# Editing a nanobody against bacterial ribosomal protein bL21

Target, large ribosomal subunit protein bL21: MIAVIETSGRQYIVEEGKKIVLQRVKKRNGDAVVFDKVLLISGTGAFEVGNPYLSKASVTGKIVRDTKKKITVWKFKSKVRYRKKKGYTNNYSEVLIESIKH

Starting nanobody, numbered sequentially along its chain: EVQLVESGGGLVQPGGSLRLSCAASGRTFSLYNMAWFRQAPGQEREFVAGIIASDGRILYADSVRGRFTNSRDNSKNTLYLQMNSLRAEDTAVYYCAAFRIILPPGANYADFRGYWGQGTLVTVSS

This is the structural model for those sequences.
């Protein structure tokens, strides 16, 4: 069973027992998180699809660690050739998906 | 953007047959998973039948398996639901849905697109 959730303007495919990586949430390691914007739930033989959200569905997870990810960005301008390498550090949370309720 | 228009609903006696059509407009009909859902008064919308875009596999809810046939005509951008051996409990508004889940390369997020038709009423009554 999988679900599609929406959080922070992005959609994520989630499955019980799997981890996802999200923009840092203000919660400590071990804290629960609840996602109440569920767009779709799919088993092997059926779909539940929201319009836009499934009102009775929720996904629960647990923060398992914070992660920093360095990102290199290349910039190009079409009229003037310009290449600038820029490193960013973004804060992420790893979330273990514990249950999909529907 | 995908626009969906259902047709073919009506009044039919128990044991009868009815064929629903879902005409789709938009650029890429064959890239979308397509499905029929239904909603009876006072009930949640429930899955009836679907077609998976990537491999053409057809899925049925257990309540309709063996009685309903789901099919697609890509040349007409149309999804069909042939409903046989209709029962009173099949009475509902039937909705066509199209949806697509895209995993952009290297991304940790998905891109979900979903569209619904306005529905067509099926009444199974003596």
């Amino acid at each position: 069973m999988i679900a599609v959730i929406e959080t922070s303007g992005r959609q994520y495919i989630v499955e019980e027992g799997k981890k996802i990586v999200l923009q840092r949430v203000k919660k400590r390691n071990g804290d629960a998180v609840v996602f109440d914007k569920v767009l779709l739930i799919s088993g092997t033989g059926a779909f539940e699809v929201g319009n836009p959200y499934l009102s009775k569905a929720s996904v629960t997870g647990k923060i398992v660690r914070d992660t920093k990810k360095k990102i290199t960005v290349w910039k190009f301008k079409s009229k003037v050739r310009y290449r600038k390498k820029k490193g960013y550090t973004n804060n992420y949370s790893e979330v273990l998906i514990e249950s999909i309720k529907h | 953007e995908v626009q969906l228009v259902e047709s073919g609903g009506g009044l039919v006696q128990p044991g009868g047959s009815l064929r629903l059509s879902c005409a789709a407009s938009g650029r890429t009909f064959s890239l979308y998973n397509m499905a029929w859902f239904r909603q009876a008064p006072g009930q949640e919308r429930e899955f009836v039948a679907g077609i998976i875009a990537s491999d053409g596999r057809i899925l049925y809810a257990d309540s309709v398996r063996g009685r309903f046939t789901n099919s697609r005509d890509n040349s007409k951008n149309t999804l069909y639901l042939q409903m046989n051996s209709l029962r009173a409990e099949d009475t509902a508004v039937y909705y066509c849905a199209a949806f697509r889940i895209i995993l952009p390369p290297g991304a940790n997020y998905a891109d979900f697109r979903g569209y619904w038709g306005q529905g067509t009423l099926v009444t199974v009554s003596s």

All structures and binding effects described here were computed rather than observed.

## F99K

The F99K candidate, edited in CDR3, was predicted to engage the target more weakly than the starting design. Neither had a reliably modelled binding pose, so the cost of trading an aromatic ring for a positive charge could not be traced to a contact.

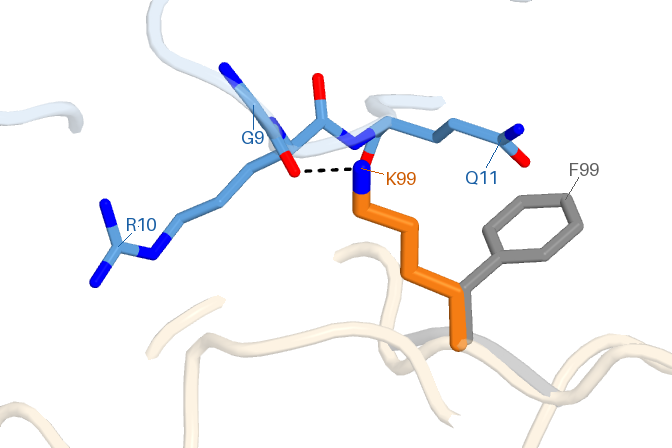
F99K near target G9, R10 and Q11, with the old binder laid onto the new pose; close-ups show the old side chain in gray, the new in orange and target residues in blue. Here and below, any dashes link polar atoms that lie close in one sampled model; a bond that most other predictions lack is treated as absent in the text.

## N108T

With N108T in CDR3, the binder was predicted to bind less well. Threonine kept the position polar while adding a branch near the backbone, but the complex remained too uncertain to explain the decline.

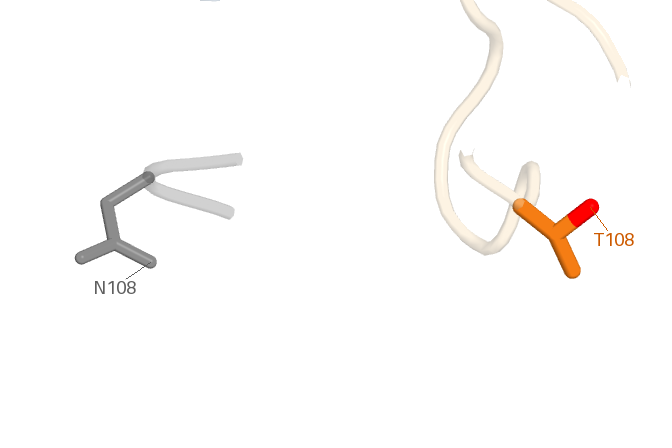
N108T, with the old binder laid onto the new pose and no target residue close enough to draw.

## A110Y

Next to the current lead, still the starting design, A110Y was predicted to bind worse. It replaced a methyl group in CDR3 with a large ring, and no dependable contacts emerged.

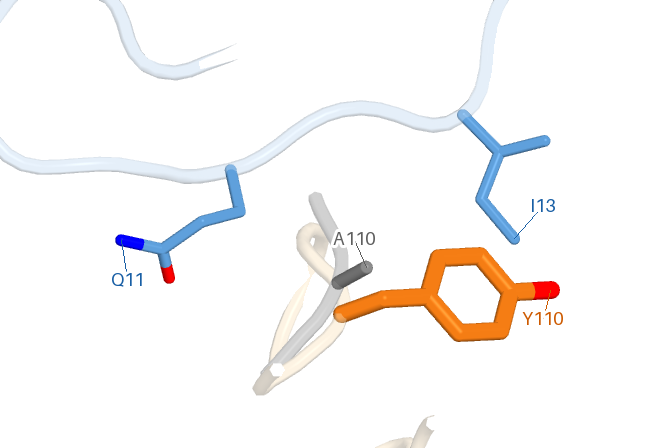
A110Y with target Q11 and I13.

## F112W

Predicted binding stayed about level with F112W, also in CDR3. The tryptophan rested against target P52, whereas the phenylalanine had no trustworthy placement. This contact brought no clear advantage, and the edit was not kept.

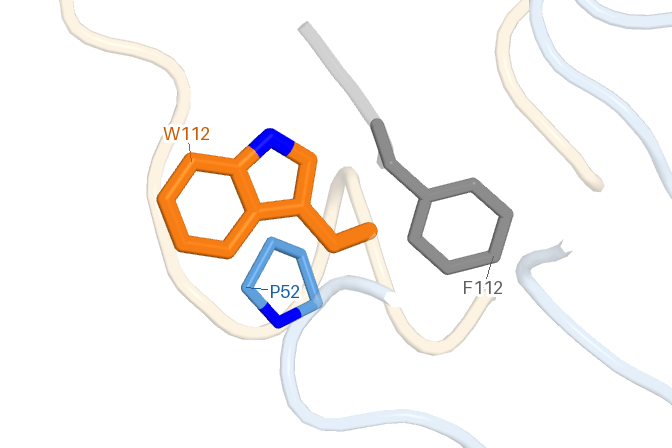
F112W near target P52, with the old binder laid onto the new pose.

## Y109D

Modelled engagement with the target faded with Y109D. Aspartate exchanged a broad CDR3 ring for a short, negatively charged side chain, and the binding pose stayed unresolved.

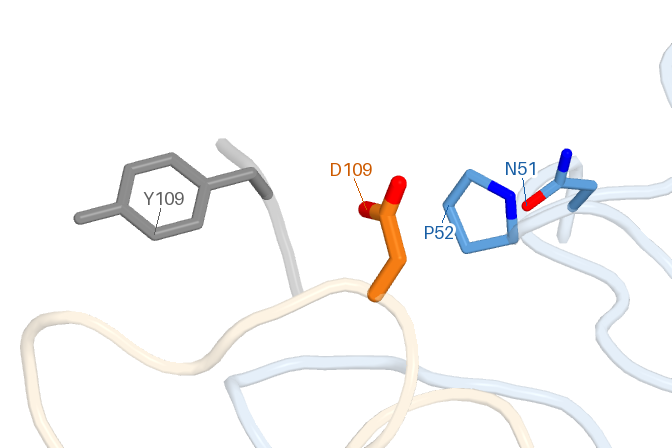
Y109D near target N51 and P52, with the old binder laid onto the new pose.

## Y109W on the starting design

With Y109W in place, the binder was predicted to hold the target less well. Preserving aromatic character was not enough, though without a reliable pose the reason was unclear.

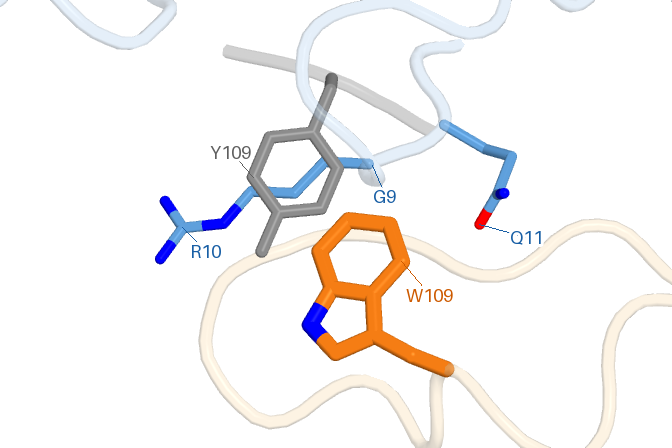
Y109W near target G9, R10 and Q11, with the old binder laid onto the new pose.

## Y109F

Compared with the current lead, Y109F was expected to bind worse. It removed only the tyrosine hydroxyl, but there was no credible interface in which to identify a lost hydrogen bond.

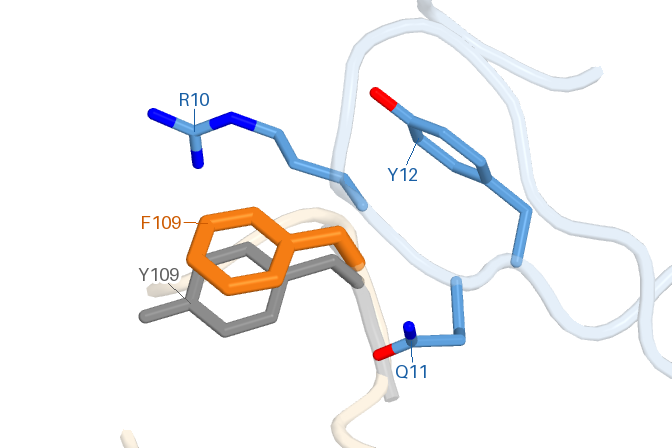
Y109F with target R10, Q11 and Y12.

## A110P

Computed binding dropped with A110P. Proline restricts the backbone and lacks an amide hydrogen to donate. Either property might have mattered, but the uncertain pose could not distinguish them.

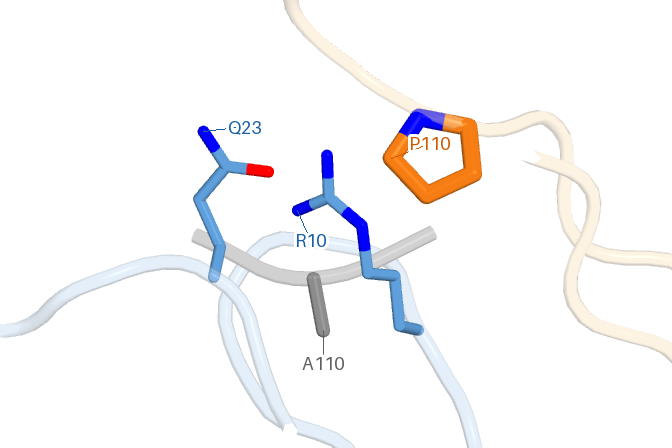
A110P near target R10 and Q23, with the old binder laid onto the new pose.

## F99V

The F99V candidate's predicted engagement weakened, and its placement on the target remained doubtful. Since both valine and lysine fared worse than phenylalanine, the ring itself may have been useful. The starting design remained the current lead.

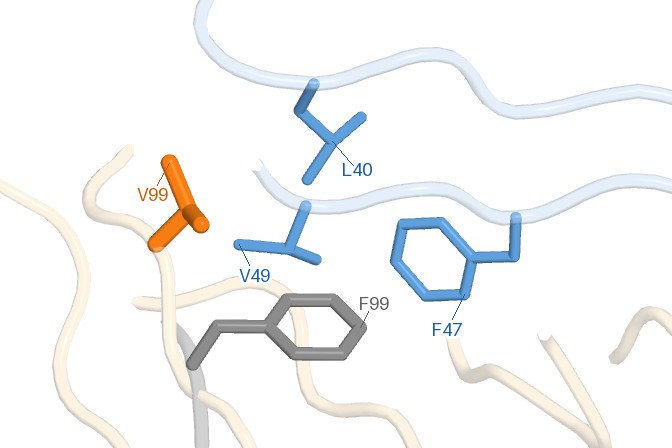
F99V with target L40, F47 and V49.

## N108M

With N108M, the binder was expected to bind the target better. The complex now had a credible pose, in which M108 lay against target V21 and Y92. A long, flexible, nonpolar side chain probably suited these hydrophobic neighbours better than the shorter, polar asparagine or threonine. This candidate became the current lead.

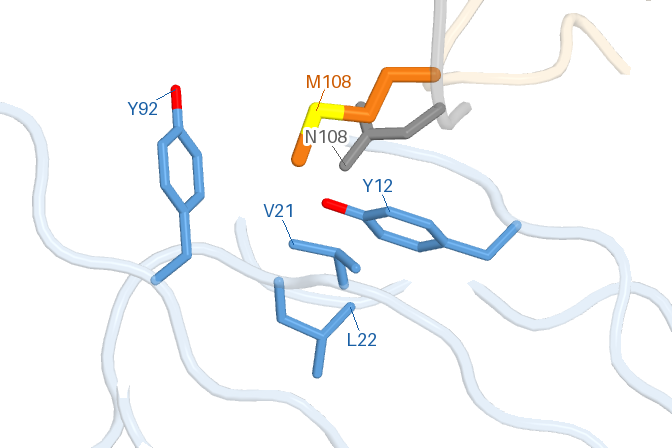
N108M with target Y12, V21, L22 and Y92.

## A110V

Next to the current lead, A110V was predicted to bind far better. A110 had formed a backbone-to-backbone hydrogen bond with target Q11 and touched target I13. Valine kept both and extended the packing to target Q11 and Y12, although binder L103 lost its contact with I13.

Valine favors an extended backbone, and its compact branches probably filled space along this target strand. The earlier tyrosine may have been too large and proline ill-suited to strand pairing, though both were tested without M108. A110V was carried forward alongside N108M.

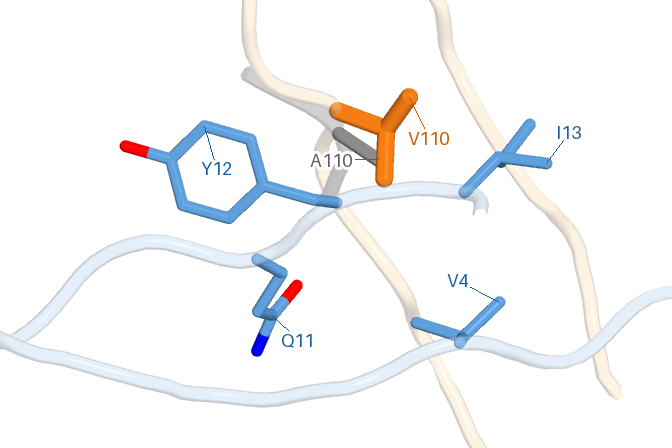
A110V with target V4, Q11, Y12 and I13.

## I52Y

Modelled binding rose with I52Y in CDR2. Both isoleucine and tyrosine contacted target F47, but new packing appeared elsewhere: binder N33 met target F47, and binder I101 met target L40. The tyrosine may have offered a better aromatic partner while helping neighbouring loops settle onto the target. The current lead now carried I52Y, N108M and A110V.

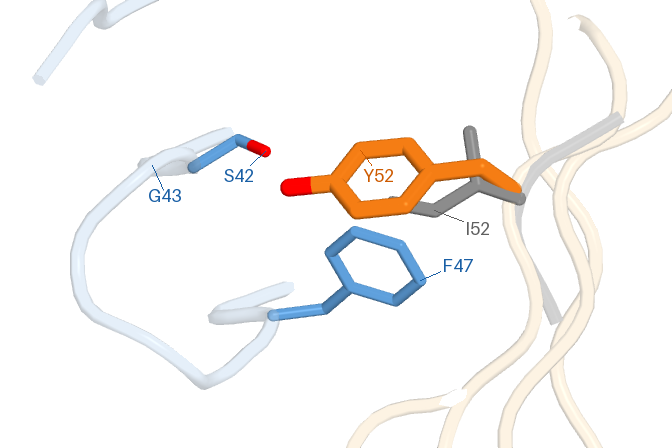
I52Y with target S42, G43 and F47.

## F112L

Computed engagement fell sharply with F112L. In the current lead, F112 packed against target V4, L39 and L40 and made a backbone hydrogen bond to target Q11. Leucine retained only the V4 contact.

The losses spread further: binder E44 left target K56, binder I101 left target L40, and binder W116 lost its hydrogen bond to the backbone of target G50. The phenyl ring therefore seemed to brace the wider interface, and the edit was discarded.

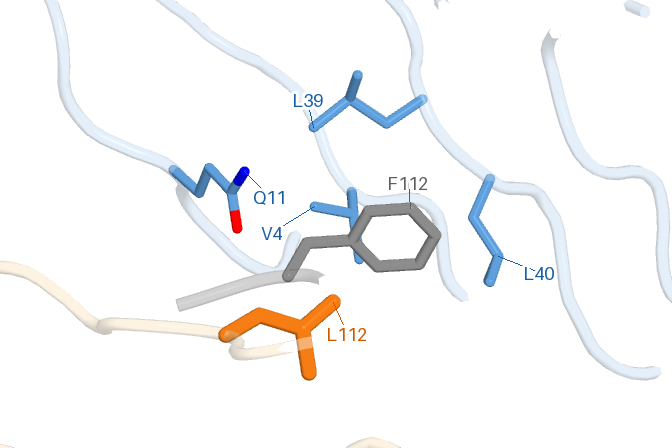
F112L with target V4, Q11, L39 and L40.

## I101Y

With I101Y in CDR3, the binder was expected to bind much more weakly. Tyrosine kept isoleucine's contacts with target V4, I13 and L40 and also reached target I2, so the contacts alone did not explain the result. A rigid ring with a polar tip may have fitted this aliphatic patch poorly. Isoleucine was retained.

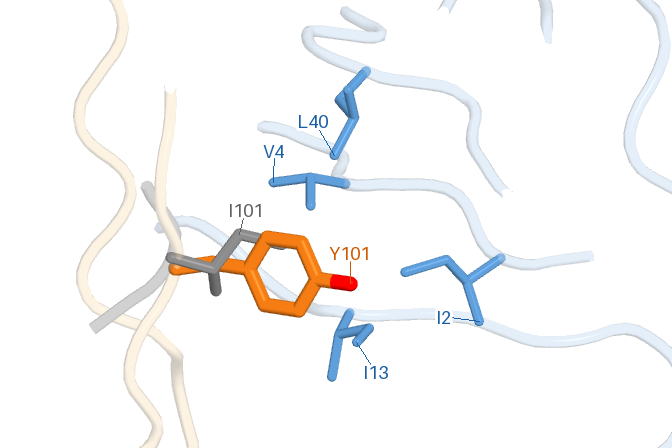
I101Y with target I2, V4, I13 and L40.

## F112I

Against the current lead, F112I was predicted to bind far worse. Where phenylalanine had spanned target V4, L39 and L40, isoleucine left no reliable pose at all. Together with leucine, this suggested that hydrophobicity was insufficient without the reach and flat shape of a ring. F112 stayed.

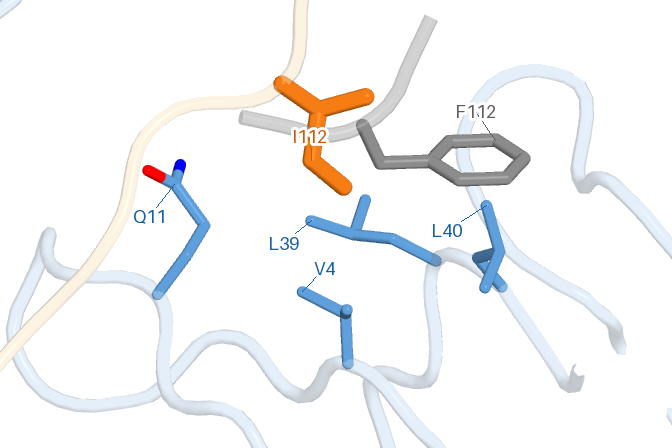
F112I with target V4, Q11, L39 and L40.

## G50W

Predicted binding dropped steeply with G50W in CDR2. Glycine had only grazed target F47, whereas tryptophan packed against it, and binder Y109 gained a hydrogen bond to target R10. However, binder F99 lost target L40 and F47, and binder N33 also lost target F47. The bulky ring probably intruded on space that let those neighbours reach the target, and glycine was kept.

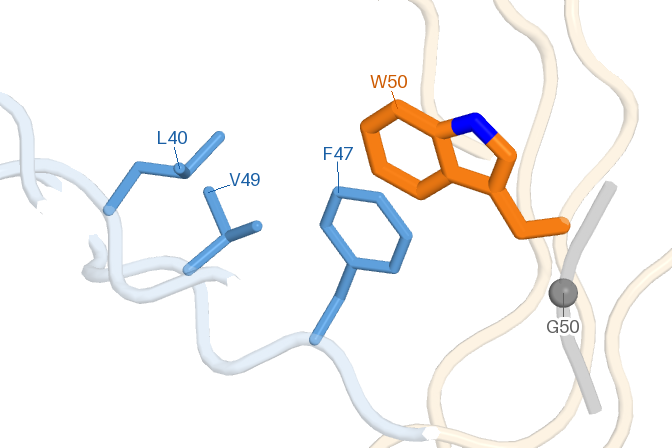
G50W with target L40, F47 and V49.

## Y109W on the edited design

With Y109W added to the current lead, modelled engagement remained about steady. Tryptophan packed against target R10 and Y12 just as tyrosine had, suggesting that either ring could serve here. The same edit had been unfavorable in the starting design, so its effect depended on the surrounding sequence. It was not adopted.

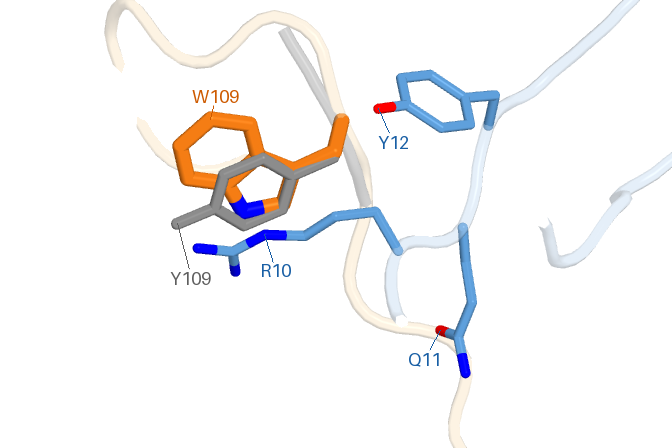
Y109W with target R10, Q11 and Y12.

## The resulting design

The best design combined I52Y, N108M and A110V. It was predicted to bind far better than the starting nanobody, with a confidently modelled interface.

Final sequence: EVQLVESGGGLVQPGGSLRLSCAASGRTFSLYNMAWFRQAPGQEREFVAGIYASDGRILYADSVRGRFTNSRDNSKNTLYLQMNSLRAEDTAVYYCAAFRIILPPGAMYVDFRGYWGQGTLVTVSS

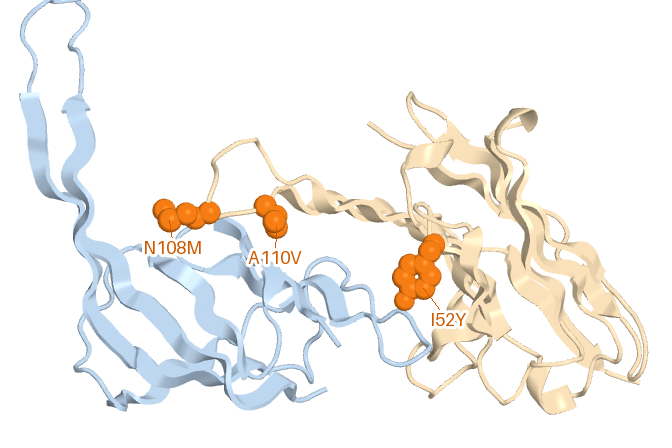
The whole final complex, with the target in pale blue, the binder in pale orange and side chains that differ from the start as orange spheres.

## What this target wants from a binder

The predictions favored a largely hydrophobic interface, with CDR3 hydrogen-bonded to the target strand at Q11. Along that strand, they favored a compact, branched valine at binder position 110 and an aromatic residue at 109, tyrosine or tryptophan, against target R10 and Y12. Flexible, nonpolar methionine at 108 suited target V21 and Y92. Over the patch formed by target V4, I13, L39 and L40, the preferred binder residues were phenylalanine at 112 and isoleucine at 101.

Target F47 formed another centre, surrounded by binder N33, F37, F47, Y52, L59 and F99. Here the predictions favored an aromatic ring at 52 and the space left by glycine at 50. The framework also contributed a salt bridge from binder E44 to target K56, and binder W116 packed on target V49 and N51, although neither binder position was varied.

The clearest changes to avoid were leucine or isoleucine at 112, tyrosine at 101 and tryptophan at 50. Replacing F99 with lysine or valine was also disfavored, though only tested before a reliable pose had emerged. Overall, the predictions favored side chains that added packing while leaving their neighbours room to reach the target.